# Mutating a minibinder against a PA2169 family helical bundle

A leucine stood out at one end of the target's largely polar binding site, offering a nonpolar patch to both helices of a 69-residue minibinder. The target was a PA2169 family four-helix-bundle protein from Flavobacteriaceae.

Target sequence: MNTKSKQIAESLNSILVKNIDAQNGFQRAIDHTENELLKAYFKSLAQGRKTFIEELKDELTYYGESYEFSGTISEDIHLGWVDFKLLFTSNTDEAMLKEAIRGEETSLQEYKNILKSEKFPERTETLLQNQLDRIQTNLVQTQEIKNSIISS

Starting binder and first lead: MKLSKKELKELVKALTRMNDIFYDKVLPEIRKIFSSENYSPLQNEYNEATKAFDKVNVDLIKLLIELSR

Backbone model:
């Protein structure tokens, strides 16, 4: 693997970790809400992140990296949602949705940063851009769901 | 029209099963077809299907919120 492929793999590993953090955050929201509709919604967001994780693992395999080899996947995942402990201090559905919005905003910015700072081959750029578009949509939709719950 | 708690639970269960099948079973099999190759039109259809399914999921959740108030 040349130096550029190694830089690409490092960027993909960084985003992989952020998606694992987000998946864990949505799982904690599932565990704390008693609203069955919000459980289903947060589960769908977690499933979306699981899909991103698998897509990124496949892309890392394409560049000749396995996450076993890279050693960059950590079970000590506390970095992606720095404010996640706030969900445990407030258990209202509104607070959980606000934290989900903050997490989506953080993910969106991270994707924008790596797409701006790294020139990816077309297949990888397409992958990351599609994930970015889905995160952007999720952000808007989470805001709409929050507004629907407040207005009821 | 309003939903009973039982009707809501049944609809949420159906939505959850639909999402489990699509995201956890169907999408991985489609990815196996193109992930080891160069970019292909199948990847475009995969991406469009995931976006469409996300939208249906959210639209259904918003509708169920309105029907359950």
């Amino acid at each position: 693997m040349n130096t550029k492929s190694k830089q690409i793999a490092e960027s993909l590993n960084s985003i992989l970790v952020k998606n694992i953090d987000a998946q864990n955050g949505f799982q904690r929201a599932i565990d704390h809400t008693e609203n069955e509709l919000l459980k289903a919604y947060f589960k769908s967001l977690a499933q979306g992140r699981k899909t991103f994780i698998e897509e990124l693992k496949d892309e890392l395999t394409y560049y000749g990296e396995s996450y076993e080899f890279s050693g960059t996947i950590s079970e000590d995942i506390h970095l992606g949602w720095v404010d996640f402990k706030l969900l445990f201090t407030s258990n209202t559905d509104e607070a959980m949705l606000k934290e989900a919005i903050r997490g989506e905003e953080t993910s969106l910015q991270e994707y924008k940063n790596i797409l701006k700072s790294e020139k990816f081959p077309e297949r990888t750029e397409t992958l990351l851009q599609n994930q970015l578009d889905r995160i952007q949509t999720n952000l808007v939709q989470t805001q709409e769901i929050k507004n629907s719950i407040i207005s009821s | 029209m309003k939903l009973s708690k039982k009707e809501l639970k049944e609809l949420v269960k159906a939505l959850t099963r639909m999402n489990d099948i699509f995201y956890d079973k169907v999408l991985p099999e489609i990815r196996k077809i193109f992930s080891s190759e160069n970019y292909s039109p199948l990847q475009n259809e995969y991406n469009e299907a995931t976006k469409a399914f996300d939208k249906v999921n959210v639209d259904l959740i918003k509708l169920l919120i309105e029907l359950s108030r």

That leucine, target Leu37, lay against binder Leu8, Val12, Leu64 and Ile65. Every structure and binding outcome here came from prediction, not measurement.

## Mutant 1: p.Tyr46Leu

The binder mutation p.Tyr46Leu, in helix 2, scored above the starting design. Tyrosine had rested against target Glu55 and hydrogen-bonded to it, whereas leucine had no lasting partner. Binder Asn44 and Asn47 gained hydrogen bonds to target Asn130 and Asp133, although binder Asp54 lost its salt bridge to target Arg134. Removing the ring may have let the helix settle differently. This mutant became the current lead.

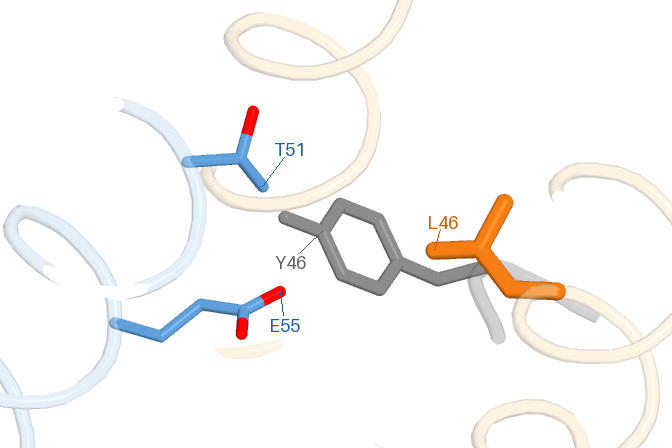
The p.Tyr46Leu site with target Thr51 and Glu55, showing the old side chain in gray, the new in orange and target residues in blue. In every panel, a dashed line is a polar contact in that particular model; a bond that most other predictions lack is treated as absent in the text.

## Mutant 2: p.Tyr39Arg

With p.Tyr39Arg, early in helix 2, the modelled interaction was essentially unchanged. Neither side chain engaged the target consistently, so the new charge had no evident partner. The mutation was set aside.

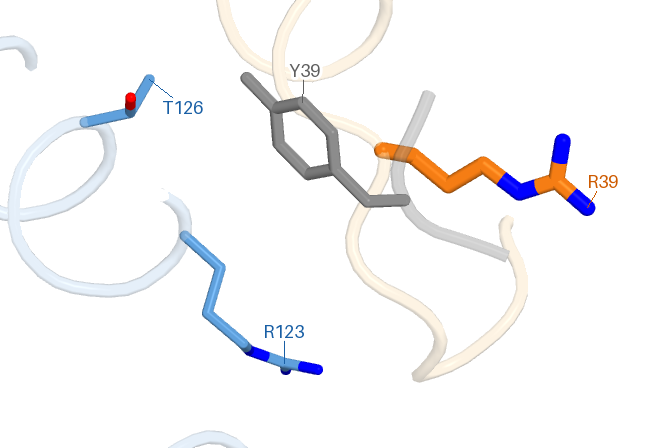
The p.Tyr39Arg site with target Arg123 and Thr126.

## Mutant 3: p.Gln43Asp

In helix 2, p.Gln43Asp scored level with the current lead and was not kept. Glutamine had leaned on target Thr126, while the shorter aspartate only grazed Thr126 and Asn130, apparently at little cost.

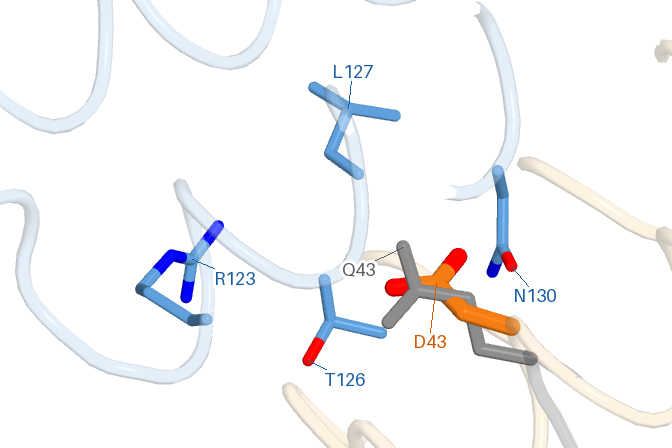
Mutation p.Gln43Asp beside target Arg123, Thr126, Leu127 and Asn130.

## Mutant 4: p.Lys51Arg

The modelled interaction got weaker with p.Lys51Arg in helix 2, so lysine stayed. It had lain against target Asp133 and Arg134, forming a salt bridge with the former. Arginine merely brushed target Asn130, and binder Asn47 lost contacts with Asp133 and Arg134 too. Despite the conserved charge, the broader guanidinium group seemed to fit poorly.

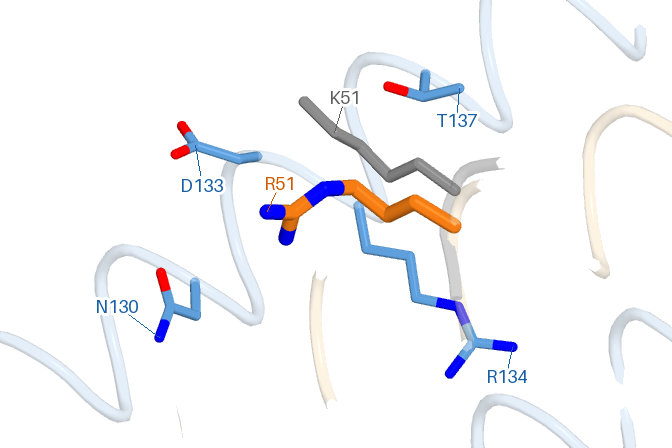
Mutation p.Lys51Arg with target Asn130, Asp133, Arg134 and Thr137.

## Mutant 5: p.Val58His

The helix 2 mutation p.Val58His was computed to be neutral. Valine had nestled among target Tyr41, Gln141 and Ile145. Histidine gave up Tyr41 but hydrogen-bonded to target Glu144 and the Gln141 backbone, perhaps an even exchange of nonpolar for polar contact. Valine was retained.

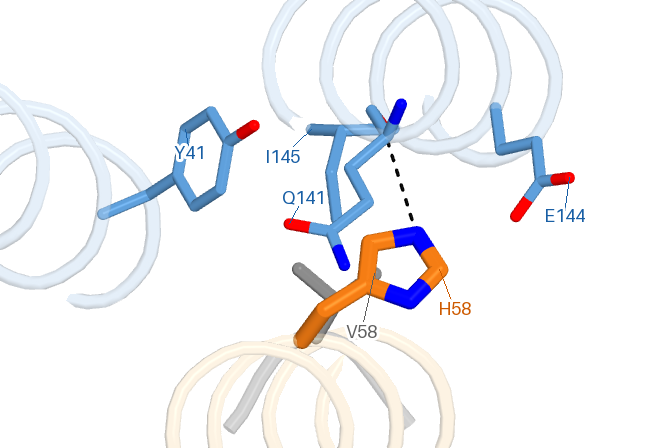
Mutation p.Val58His among target Tyr41, Gln141, Glu144 and Ile145.

## Mutant 6: p.Lys51Leu

Predicted affinity held steady with p.Lys51Leu, which was not adopted. Leucine lost the salt bridge to target Asp133 but sat against target Arg134 and Thr137. Read alongside the arginine mutant, this suggested that close packing mattered more here than positive charge.

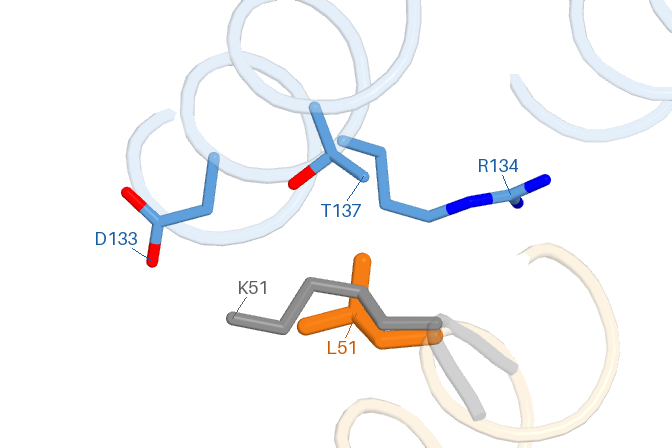
The p.Lys51Leu site with target Asp133, Arg134 and Thr137.

## Mutant 7: p.Lys62Thr

Late in helix 2, p.Lys62Thr roughly tied with the current lead, which stood. Lysine had paired with target Glu144 and contacted Ile145, whereas threonine only skimmed target Ile145 and Ser148. This salt bridge also appeared dispensable.

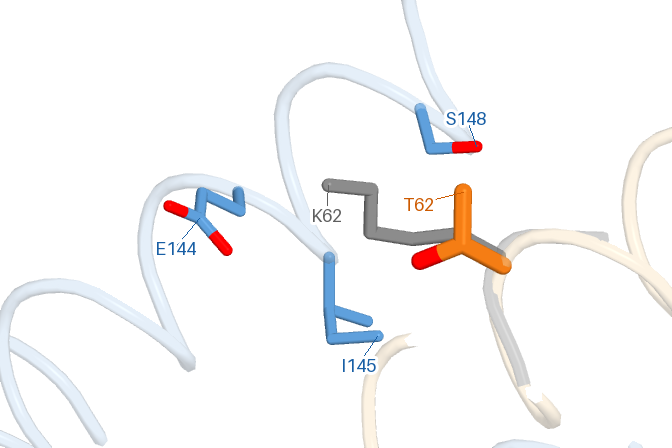
Mutation p.Lys62Thr near target Glu144, Ile145 and Ser148.

## Mutant 8: p.Thr16Gly

No clear computed change followed p.Thr16Gly in helix 1. Threonine had only slight contact with target Ala40 and Lys43, so glycine, with no stable contact, probably gave up little. Threonine remained.

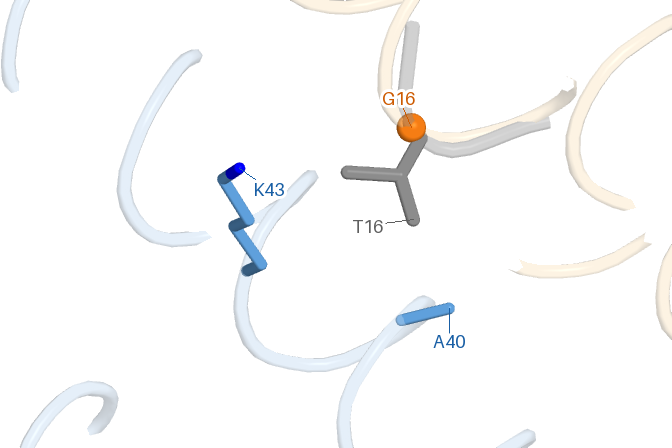
The p.Thr16Gly site with target Ala40 and Lys43.

## Mutant 9: p.Lys62Tyr

The mutant carrying p.Lys62Tyr scored far below the current lead and was discarded. Tyrosine replaced the salt bridge with packing against target Gln141, Glu144 and Ile145, while distant binder Asn44 and Asn47 lost contacts with target Asn130. Since threonine had shed the same bridge harmlessly, the likelier cause was a bulky ring shifting the binder's position.

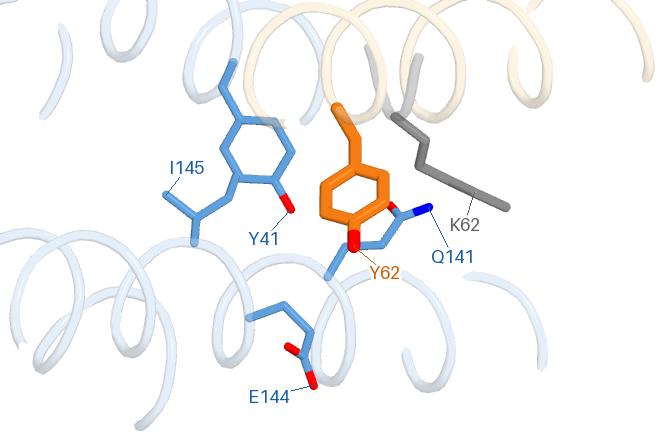
Mutation p.Lys62Tyr with target Tyr41, Gln141, Glu144 and Ile145, the old binder superimposed on the new pose.

## Mutant 10: p.Leu15Val

In helix 1, p.Leu15Val left the modelled interaction much as it was and was not carried forward. Leucine had just reached target Ala40 and valine fell short, consistent with a peripheral position.

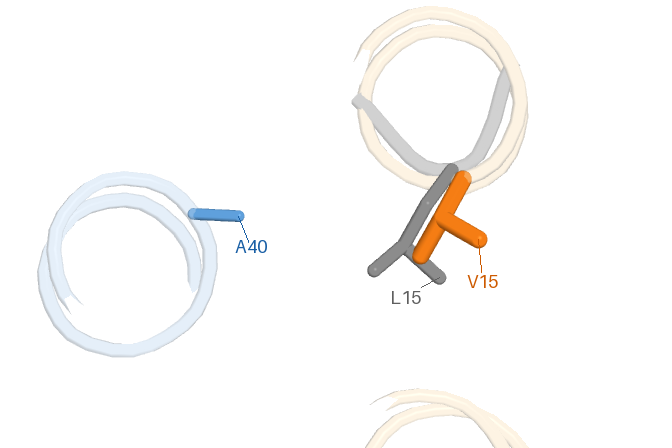
Mutation p.Leu15Val beside target Ala40.

## Mutant 11: p.Ile65Leu

Near the end of helix 2, p.Ile65Leu was expected neither to enhance nor to reduce affinity. Leucine lost contact with target Ser148 but preserved those with Leu37 and Ile149, so either isomer seemed to cover this nonpolar patch. Isoleucine stayed.

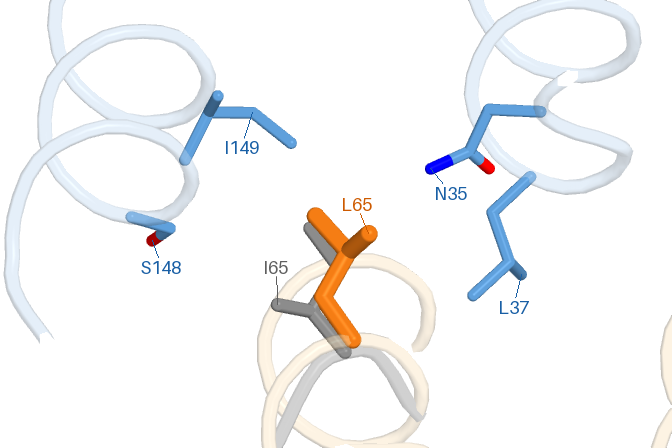
Mutation p.Ile65Leu among target Asn35, Leu37, Ser148 and Ile149.

## Mutant 12: p.Arg69Lys

At the binder's C-terminus, p.Arg69Lys scored on a par with the current lead. Both residues hydrogen-bonded to the backbone of target Ser148. Lysine added bonds to target Ser151, perhaps too exposed to matter, and was not retained.

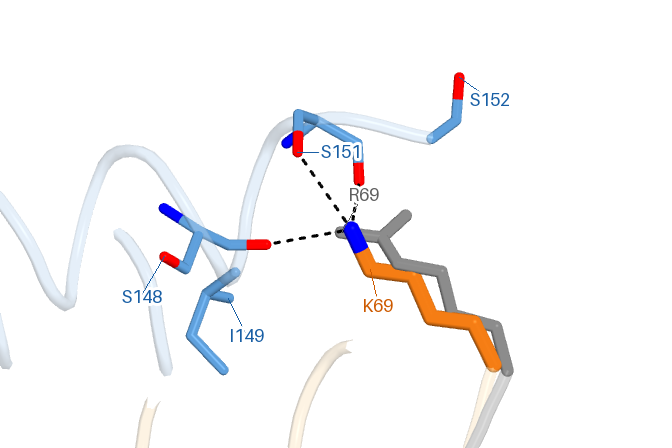
Mutation p.Arg69Lys with target Ser148, Ile149, Ser151 and Ser152.

## Mutant 13: p.Asp20Pro

Within helix 1, p.Asp20Pro was computed to be strongly unfavorable and was rejected. Aspartate had formed a salt bridge with target Lys43 and a hydrogen bond with target Gln47; proline made neither. Proline also lacks the backbone amide hydrogen that helices rely on, so distortion may have compounded the loss.

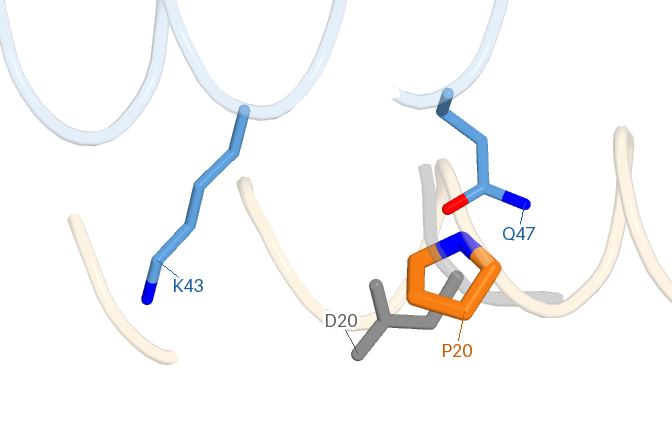
The p.Asp20Pro site with target Lys43 and Gln47.

## Mutant 14: p.Asn47Thr

The prediction hardly moved with p.Asn47Thr in helix 2. Threonine lost asparagine's hydrogen bonds to target Asp133 and Arg134 but still lay against Asn130 and Arg134, which apparently sufficed. The current lead kept asparagine.

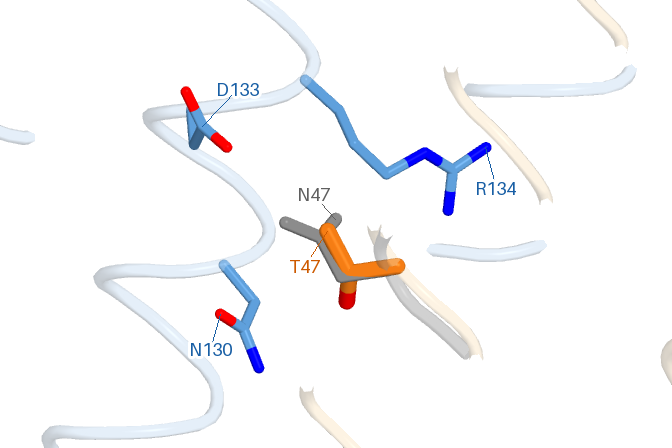
Mutation p.Asn47Thr near target Asn130, Asp133 and Arg134.

## Mutant 15: p.Ser36Asp

The modelled interaction got stronger with p.Ser36Asp, in the loop between the helices. Serine had no regular partner, but aspartate rested against target Tyr62 and formed a salt bridge with target Arg123. Binder Ser40 and Gln43 also gained contacts with target Thr126 and Leu127, though binder Arg31 lost its bridge to target Asp58. The complementary charge plausibly anchored the loop. This mutant, still carrying p.Tyr46Leu, became the current lead.

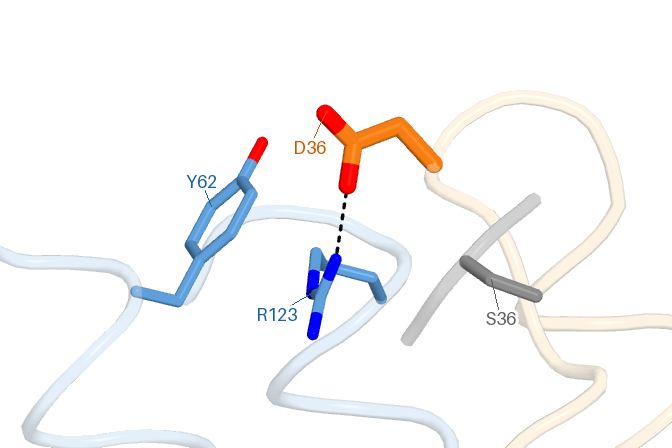
Mutation p.Ser36Asp with target Tyr62 and Arg123, the old binder superimposed on the new pose.

## Mutant 16: p.Asp24Val

In helix 1, p.Asp24Val was expected to reduce affinity sharply and was dropped. Valine touched target Gln47 but could not replace aspartate's salt bridge to target Lys50. Bridges from binder Arg31 and Asp36 to target Glu54 and Arg123 also disappeared, suggesting a disturbance that reached the loop.

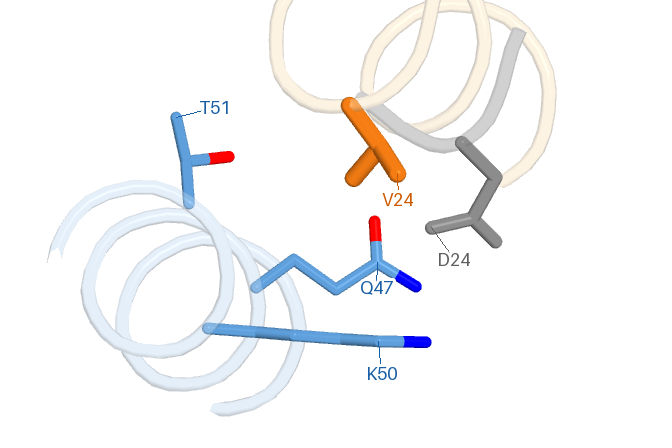
Mutation p.Asp24Val beside target Gln47, Lys50 and Thr51.

## Mutant 17: p.Asn19Ile

Also in helix 1, p.Asn19Ile scored below the current lead and was not kept. Asparagine had lightly touched target Ser44 and Gln47, while isoleucine sat more firmly against Ser44. Binder Tyr39, Ser40 and Gln43 lost contacts with target Arg123, Thr126 and Asn130. The local contacts alone did not explain the decline.

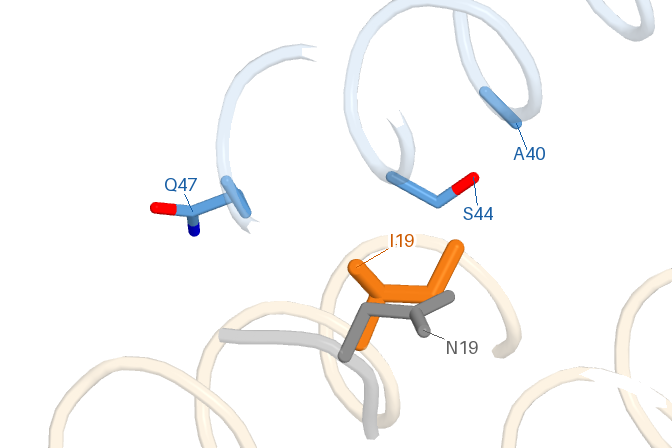
Mutation p.Asn19Ile with target Ala40, Ser44 and Gln47.

## Mutant 18: p.Asp24Ser

The mutation p.Asp24Ser was computed to be unfavorable, so aspartate remained. Serine lost the bridge to target Lys50 and only grazed Gln47, while binder Asp20 and Asp36 lost their salt bridges as well. Both a polar and a nonpolar replacement had scored lower, pointing to a need for the negative charge.

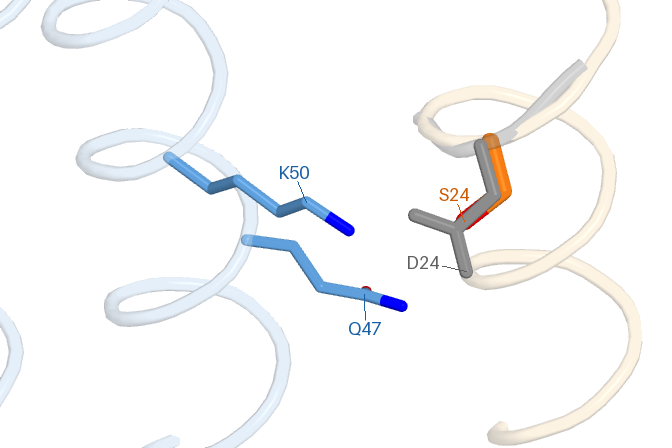
The p.Asp24Ser site with target Gln47 and Lys50.

## The final design

Mutant 15, combining p.Tyr46Leu and p.Ser36Asp, was the best overall. It scored above the starting design, and its interface was predicted with confidence.

Final sequence: MKLSKKELKELVKALTRMNDIFYDKVLPEIRKIFSDENYSPLQNELNEATKAFDKVNVDLIKLLIELSR

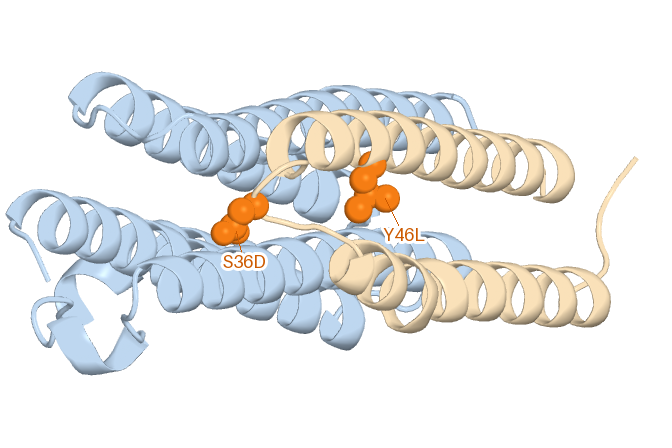
The whole final complex, with the target pale blue, the binder pale orange and side chains that differ from the start as orange spheres.

## What the target wanted from a binder

The predictions favored aspartates at binder positions 20, 24 and 36, facing target Lys43, Lys50 and Arg123, and leucine over tyrosine at position 46. Nonpolar binder residues 8, 12, 64 and 65 covered target Leu37, while 58 and 61 met target Tyr41 and Ile145, although most of these went untested.

Along binder helix 2, fit seemed to count for more than individual polar bonds: position 47 tolerated threonine, 51 leucine and 62 threonine. The predictions argued against proline at 20, loss of the acid at 24, isoleucine at 19, arginine at 51 and a bulky tyrosine at 62.